# Editing a minibinder against a restriction endonuclease subunit S

The target is a restriction endonuclease subunit S from Planktothrix, or possibly one domain of it: MSIPPEIEALIEQINRELDEIEELATEGLTIANRFLVLFENNPIFLQISYFFNSVLLYVDKARRDTQNAREQLSQDISPLIISVVIQEVGEYLSTLKGEVSEAKSRTLTYRNRLENLQ

The starting design is a minibinder of 76 residues: SEEEDDKDYNKAAAFKAYQRVKKAKKENGDEDPLAGLTEQEKKDLKRLKKELKEFIELMEKEDPSAAEKAKDWLDN

A model of the two together, with the target as the first chain:
């Protein structure tokens, strides 16, 4: 079975944003680590580092969740229930996209604020 | 305003001054912890505390207990 084009578009959008989040968080972590070299054990930069590491863990989880949703539609699905399954997967991915977009906004805000401290 | 346009503001030096102040406060009790700082360092420290407070307000939205720890460090 081919995956519906609207589902493919959601998956592509989620994966693009996850790549952007990963880049932002990796850059943010690099900056925070520079501060921690200068100011060993500073609790503000430890918490900033914790935030970016948590974001990277989330990115990995969201990638797996997105792939699992794609794989659910690649199975043999009864013609009797296929439209319900497609609707459920689409709603799940739409919710996930919203969560990913919110994570990107928070990550960008942290990265920009951290850059302003440099 | 003068606070926003200070050409001599040095964020890294302000952070180092802040850590010196905290060490002095810890070692000498509540004696004037700013006594060893230049006027520019005091100005930079004040600006840095404002910027860090704004960052902590962002943290509060994500993790209130982490923000509380950061506020405690900033104030003490």
């Amino acid at each position: 079975m081919s995956i519906p084009p609207e589902i493919e578009a959601l998956i592509e959008q989620i994966n693009r944003e996850l790549d952007e989040i990963e880049e932002l968080a990796t850059e943010g972590l690099t900056i925070a680590n520079r501060f921690l070299v200068l100011f060993e054990n500073n609790p503000i930069f430890l918490q900033i580092s914790y935030f970016f590491n948590s974001v990277l863990l989330y990115v990995d989880k969201a990638r797996r969740d997105t792939q699992n949703a794609r794989e659910q539609l690649s199975q043999d699905i009864s013609p009797l229930i296929i439209s319900v399954v497609i609707q459920e997967v689409g709603e799940y991915l739409s919710t996930l996209k919203g969560e990913v977009s919110e994570a990107k906004s928070r990550t960008l805000t942290y990265r920009n604020r951290l850059e302003n401290l440099q | 305003s003068e606070e926003e346009d200070d050409k001599d503001y040095n964020k890294a030096a302000a952070f180092k001054a802040y850590q010196r102040v905290k060490k002095a406060k810890k070692e000498n009790g509540d004696e004037d912890p700013l006594a060893g700082l230049t006027e520019q360092e005091k100005k930079d420290l004040k600006r840095l505390k404002k910027e860090l407070k704004e960052f902590i307000e962002l943290m509060e939205k994500e993790d209130p207990s982490a923000a509380e720890k950061a506020k405690d460090w900033l104030d003490n």

The target site is mostly helical and draws on two stretches of the chain, F35 to F51 and R106 to Q118, with E40, N42 and Q118 in loops. Every structure and outcome here is a computed prediction about the interface, and nothing has been measured. All edits are to the binder, and each variant is made from the running best and compared with it. That is initially the starting design, which the calculation cannot place reliably on the target.

## F15N, K16A and F55N

What happens if two phenylalanines become asparagines and a lysine becomes alanine? F15 and K16 lie in the binder's first helix and F55 in its second, all without established contacts.

The combination is expected to hurt. Its placement is also uncertain, so contacts cannot explain the decline.

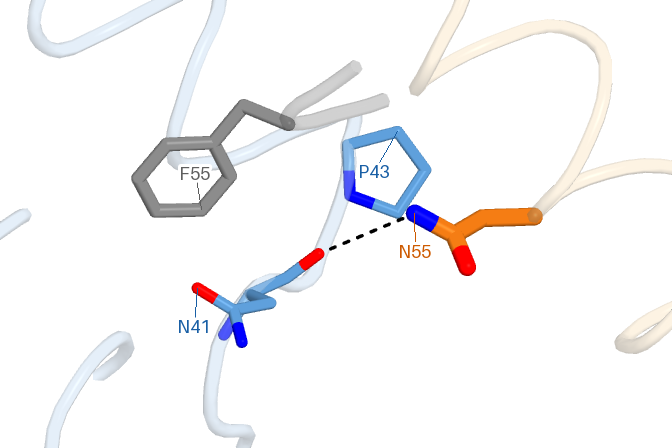
F55N near target N41 and P43, with the old binder overlaid on the new pose; in close-ups, old side chains are gray, new ones orange and target residues blue. Each close-up shows one of several predicted models, with close polar atoms joined by dashes; only those that persist from model to model count as bonds in the text.

## E51L

Does it matter if E51, a glutamate in the binder's second helix with no known partner, becomes a nonpolar leucine?

The calculation is indifferent. The binder still has no settled position, and the starting design stays.

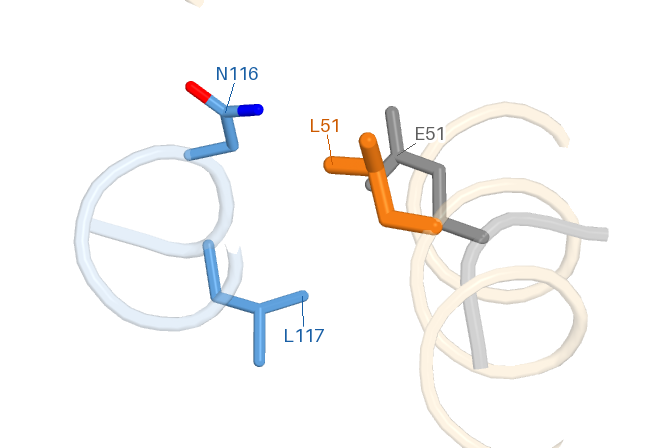
E51L with target N116 and L117.

## Q19A, L48F and E51Y

What about trimming Q19 in the first helix while giving L48 and E51 aromatic rings in the second? None of these binder residues has a dependable contact yet.

This variant is disfavored by the calculation. No reliable pose emerges, and we cannot say which edit is responsible.

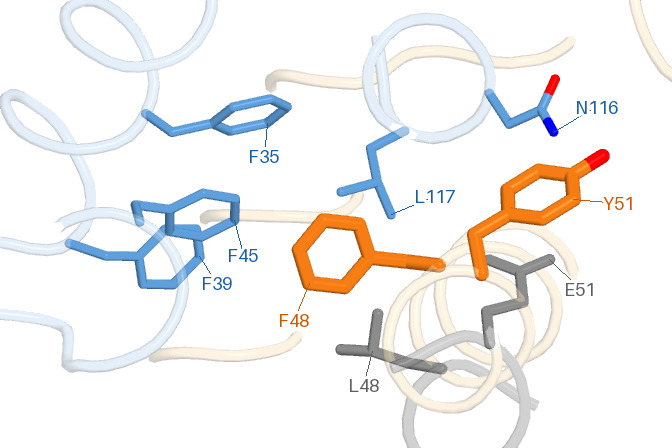
E51Y and L48F with target F35, F39, F45, N116 and L117.

## A12V, F15A and E62D

Suppose A12 grows and F15 shrinks in the first helix, while E62 in the second becomes a shorter acid. How does the binder fare with these edits, at positions that so far have no defined contacts?

Together they are expected to help, and all three carry into the new running best. A credible pose appears: V12 rests against target L38, A15 against L38 and F39, and D62 forms a salt bridge with target R106 and a hydrogen bond to Y110. A small residue at 15 may let the helix approach the hydrophobic surface while the aspartate secures a polar patch, though no edit is tested alone.

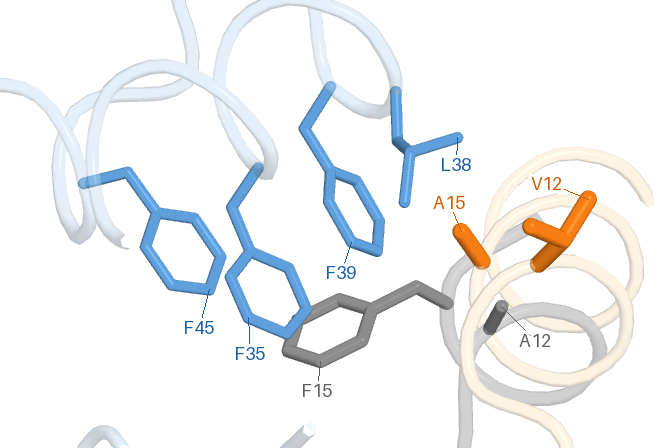
F15A and A12V with target F35, L38, F39 and F45.

## Y18M and E51Y

Binder Y18, in the first helix, lies against target F39, and binder E51 against target L117. What follows if they become methionine and tyrosine?

The predicted standing is about the same, and neither edit is kept. M18 still meets F39 and Y51 adds target N116, but binder R47 loses its hydrogen bond to the N116 backbone. Gain and loss may cancel.

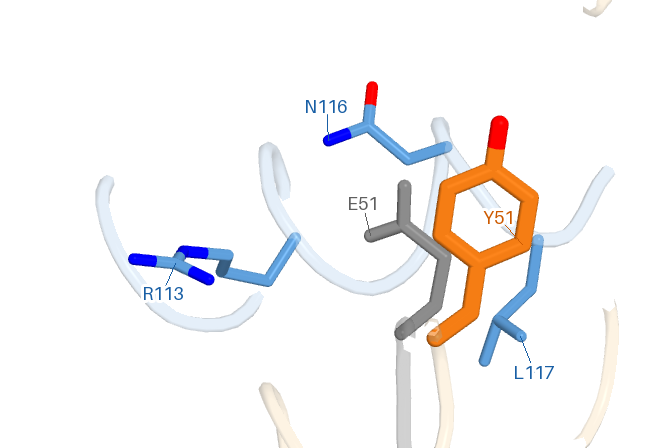
E51Y with target R113, N116 and L117.

## E51L again

Now that binder E51 has a partner in target L117, what does leucine do there?

It is expected neither to help nor to hurt, and the running best stands. L51 touches both N116 and L117 of the target. Pairing two leucines sounds attractive, but the calculation apparently gains little from it here.

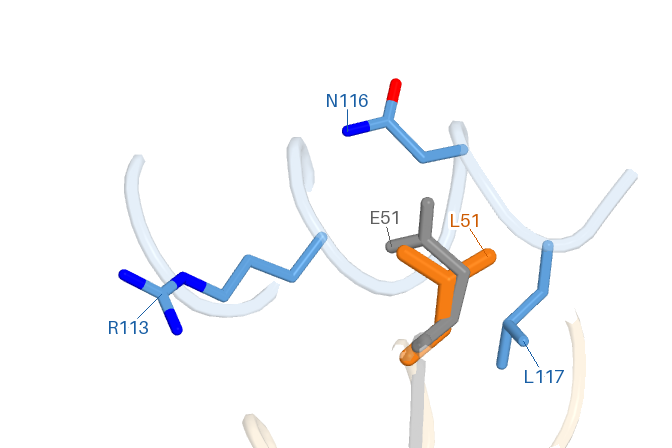
E51L with target R113, N116 and L117.

## L48E and F55Y

In the binder's second helix, L48 contacts target F39, and F55 sits among target I48, Y110, R113 and L114. What if the first takes a negative charge and the second a hydroxyl?

The pair is strongly disfavored by the calculation, and the pose becomes unreliable. Both edits bring polar groups into largely nonpolar contacts, where shedding water could be costly. Either or both may be responsible.

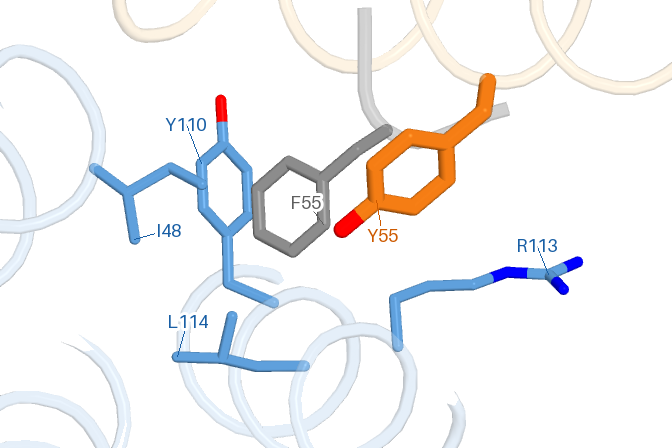
F55Y overlaid on the earlier design's pose, with target I48, Y110, R113 and L114.

## E4V, E51I and F55Y

How does the same tyrosine fare in different company? Binder F55 again starts among target I48, Y110, R113 and L114, binder E51 touches target L117, and E4 lies in a binder loop with no lasting target contact.

These edits are expected to hurt, and the binder loses its clear placement. F55Y is shared with the previous variant, which casts suspicion on the hydroxyl without isolating it.

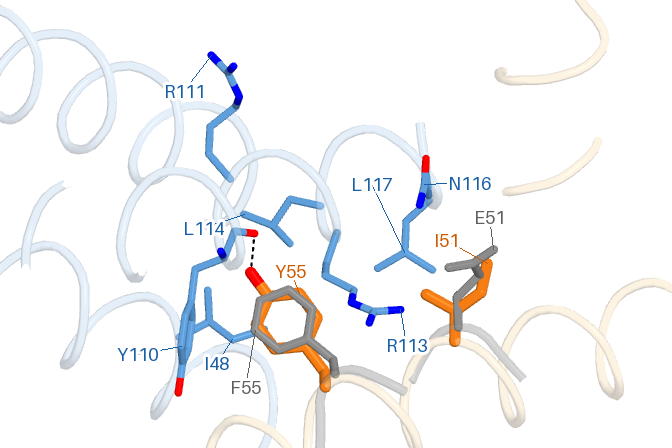
F55Y and E51I with target I48, Y110, R111, R113, L114, N116 and L117.

## E51T

Can a short, polar threonine stand in for binder E51 against target L117?

The calculation sees little difference, so E51 stays. T51 keeps that contact and binder L48 also reaches L117, while binder V12 leaves target L38 and binder L58 leaves target R113. Position 51 seems to accept several kinds of side chain.

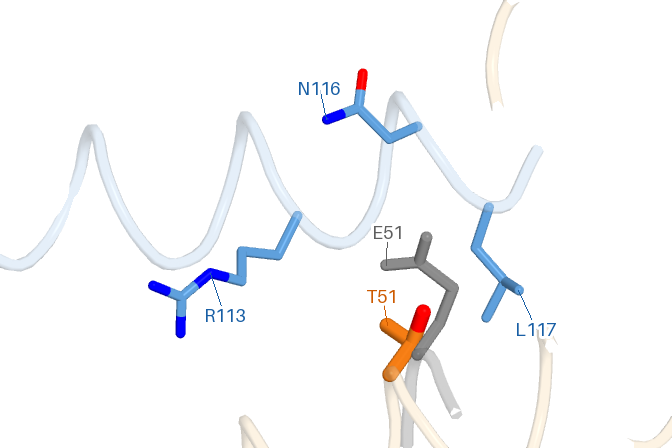
E51T with target R113, N116 and L117.

## E4D

What comes of shortening E4, the binder loop residue that has no consistent partner on the target?

No real change is predicted, and the edit is not kept. D4 also makes no regular contact, so a swap that preserves the charge probably goes unnoticed at the interface.

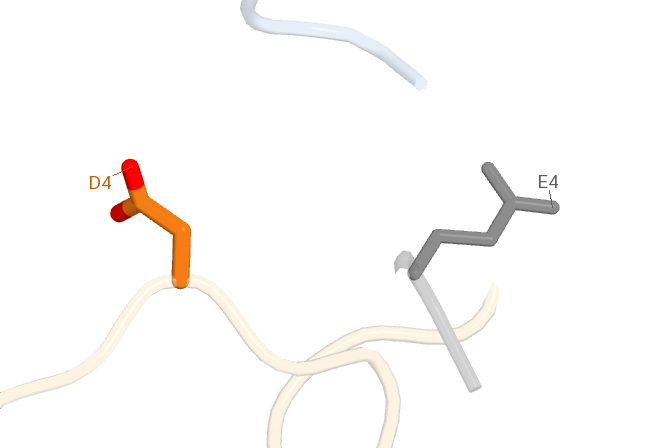
E4D with the old binder overlaid on the new pose and no target residue near enough to draw.

## R47K

Binder R47, in the second helix, hydrogen-bonds to the backbone of target N116. Is lysine, with the same positive charge, an equivalent?

The swap is disfavored by the calculation and leaves the pose in doubt. Lysine lacks arginine's reach and its flat array of hydrogen-bond donors, which may matter here. The explanation is incomplete, since the Y18M and E51Y variant loses that bond at no net cost.

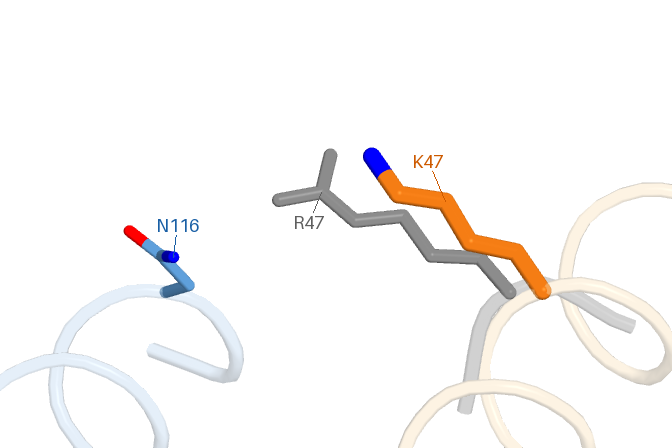
R47K with target N116.

## F55K

What if binder F55, nestled among target I48, Y110, R113 and L114, becomes lysine?

This single edit is expected to hurt badly. No trustworthy pose remains. The likely reason is that a flexible, charged chain replaces a ring suited to nonpolar neighbors, and also brings positive charge close to target R113.

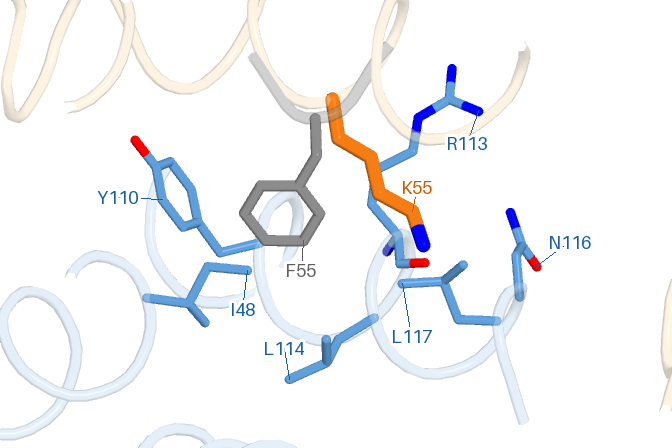
F55K overlaid on the earlier design's pose, with target I48, Y110, R113, L114, N116 and L117.

## A15T and W73V

Binder A15 faces target L38 and F39, while W73, in the binder's third helix, covers target N42 and P43. What is the effect of enlarging one and shrinking the other?

The calculation disfavors this heavily and can no longer place the binder with confidence. Threonine may crowd a close approach, and valine offers far less surface than tryptophan, but the two effects cannot be separated.

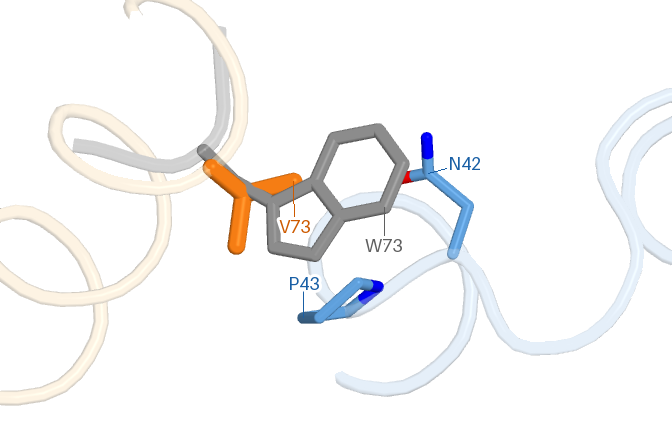
W73V with target N42 and P43.

## K11F and A70M

Binder K11, in the first helix, touches target F35 and L38, and binder A70, in the third, touches target I44. What do larger hydrophobic side chains do at these positions?

They are favored by the calculation, and both enter the new running best. F11 retains the old contacts and extends to target F39, L117 and Q118, bridging the two stretches of the site. M70 meets target I44 and Q47, while binder M59 shifts from Q47 to target F51. Fuller coverage of nonpolar surface plausibly explains the gain, which belongs to the pair.

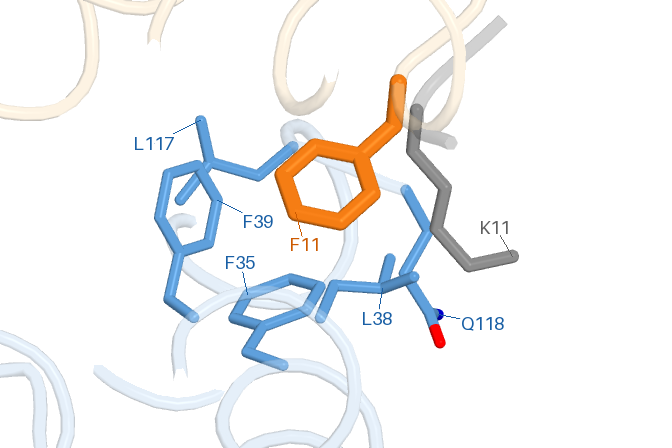
K11F with target F35, L38, F39, L117 and Q118.

## L58N

Binder L58, in the second helix, lies against target T109, Y110 and R113, and its backbone hydrogen-bonds to Y110. How does a polar residue of similar size compare?

Asparagine is expected to hurt. N58 keeps only a contact with Y110, without the hydrogen bond. Binder R47 also loses its bond to the target N116 backbone, and binder E51 loses the salt bridge it makes with target R113 in the running best. Leucine's nonpolar surface probably helps seat this part of the helix.

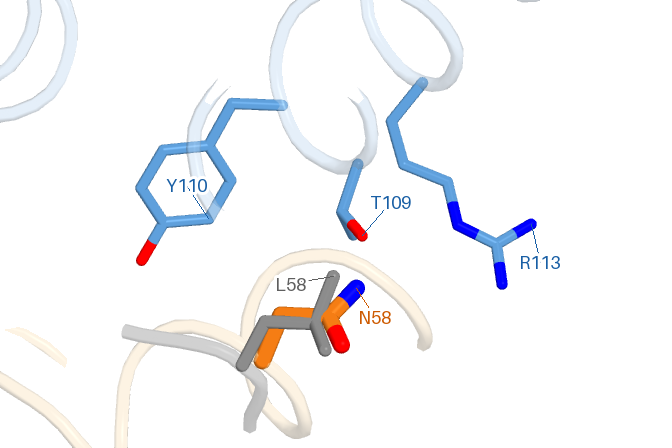
L58N with target T109, Y110 and R113.

## L48P and M70F

At this stage binder L48 only grazes target L117, while binder M70 contacts target I44 and Q47. What happens with proline at the first position and phenylalanine at the second?

A large loss is predicted, and the pose is no longer dependable. Proline cannot donate a backbone hydrogen bond and may disrupt the second helix, however little L48 touches. A rigid ring at 70 could also fit poorly, but this variant cannot tell us.

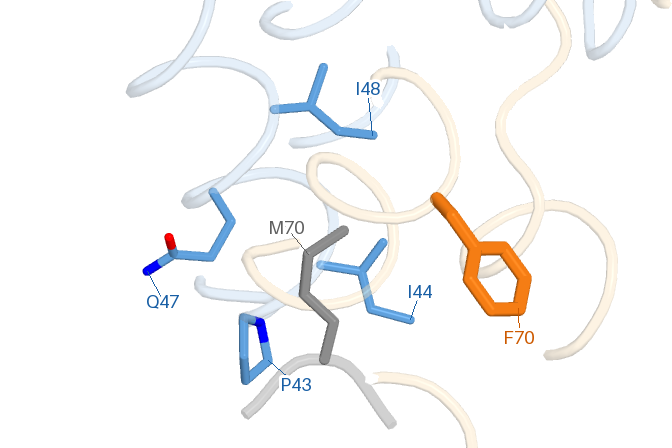
M70F overlaid on the earlier design's pose, with target P43, I44, Q47 and I48.

## A15P, E51Y and L52A

Binder A15 contacts target F39. In the binder's second helix, E51 pairs with target R113 and touches L117, and L52 meets target I44, F45 and L117. How do proline, tyrosine and alanine serve in their places?

The set is strongly disfavored by the calculation, with no convincing placement. Proline may distort the first helix, and alanine may leave a hydrophobic gap. Tyrosine at 51 appears in an earlier neutral variant, though here it also removes a salt bridge.

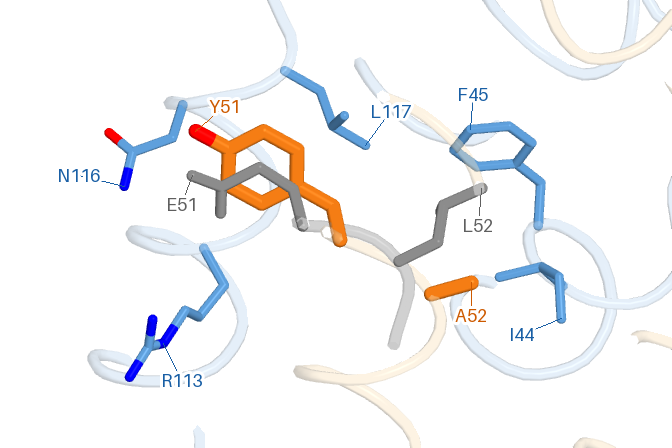
L52A and E51Y with target I44, F45, R113, N116 and L117.

## Q19N

Binder Q19, in the first helix, hydrogen-bonds to the backbone of target L38 and leans on F39. What difference does shortening it by one carbon make?

The edit is expected to help greatly and is carried forward. N19 keeps both interactions and adds target E40. Elsewhere, binder L48 meets target F39, D62 settles against target Y110, and M70 reaches target I48. The hydrogen bonds from binder Y9 and R47 to the backbones of target L117 and N116 disappear, as does the salt bridge between binder E51 and target R113. The shorter amide may seat the binder more snugly, although this exchange of contacts does not fully explain so large a gain.

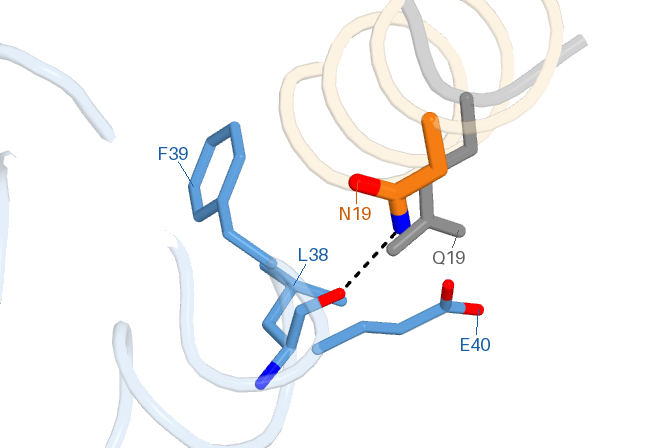
Q19N with target L38, F39 and E40.

## What this target wants from a binder

The best design overall carries K11F, A12V, F15A, Q19N, E62D and A70M: SEEEDDKDYNFVAAAKAYNRVKKAKKENGDEDPLAGLTEQEKKDLKRLKKELKEFIELMEKDDPSAAEKMKDWLDN

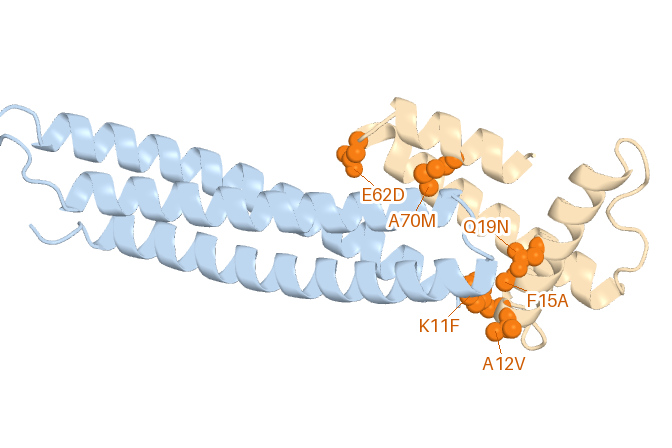
The final complex, with the target pale blue, the binder pale orange and side chains that differ from the start as orange spheres.

The calculation strongly favors this design over the start and models its interface with confidence.

Around target F35, L38 and F39, the predictions favor a large aromatic at binder position 11, a small residue at 15 and a short amide at 19 that bonds to the L38 backbone. Binder Y18 and L48 add nonpolar cover for F39. Of these choices, only the asparagine is supported by a single edit.

Around target Y110 and R113, they favor phenylalanine at binder 55 and leucine at 58, each of which fares better than a charged or polar replacement tested alone. Binder M59 adds contact with target F51 and Y110, and D62 supplies an acid for target R106 and Y110. Along target P43 to I48, the modelled interface relies on substantial hydrophobic side chains, namely binder L52, M70, W73 and L74.

The predictions argue against lysine at 47 and, from combined edits only, against prolines in the helices, tyrosine at 55, an acid at 48 and smaller residues at 52 or 73. No gain is predicted from the changes tried at binder positions 4 and 51.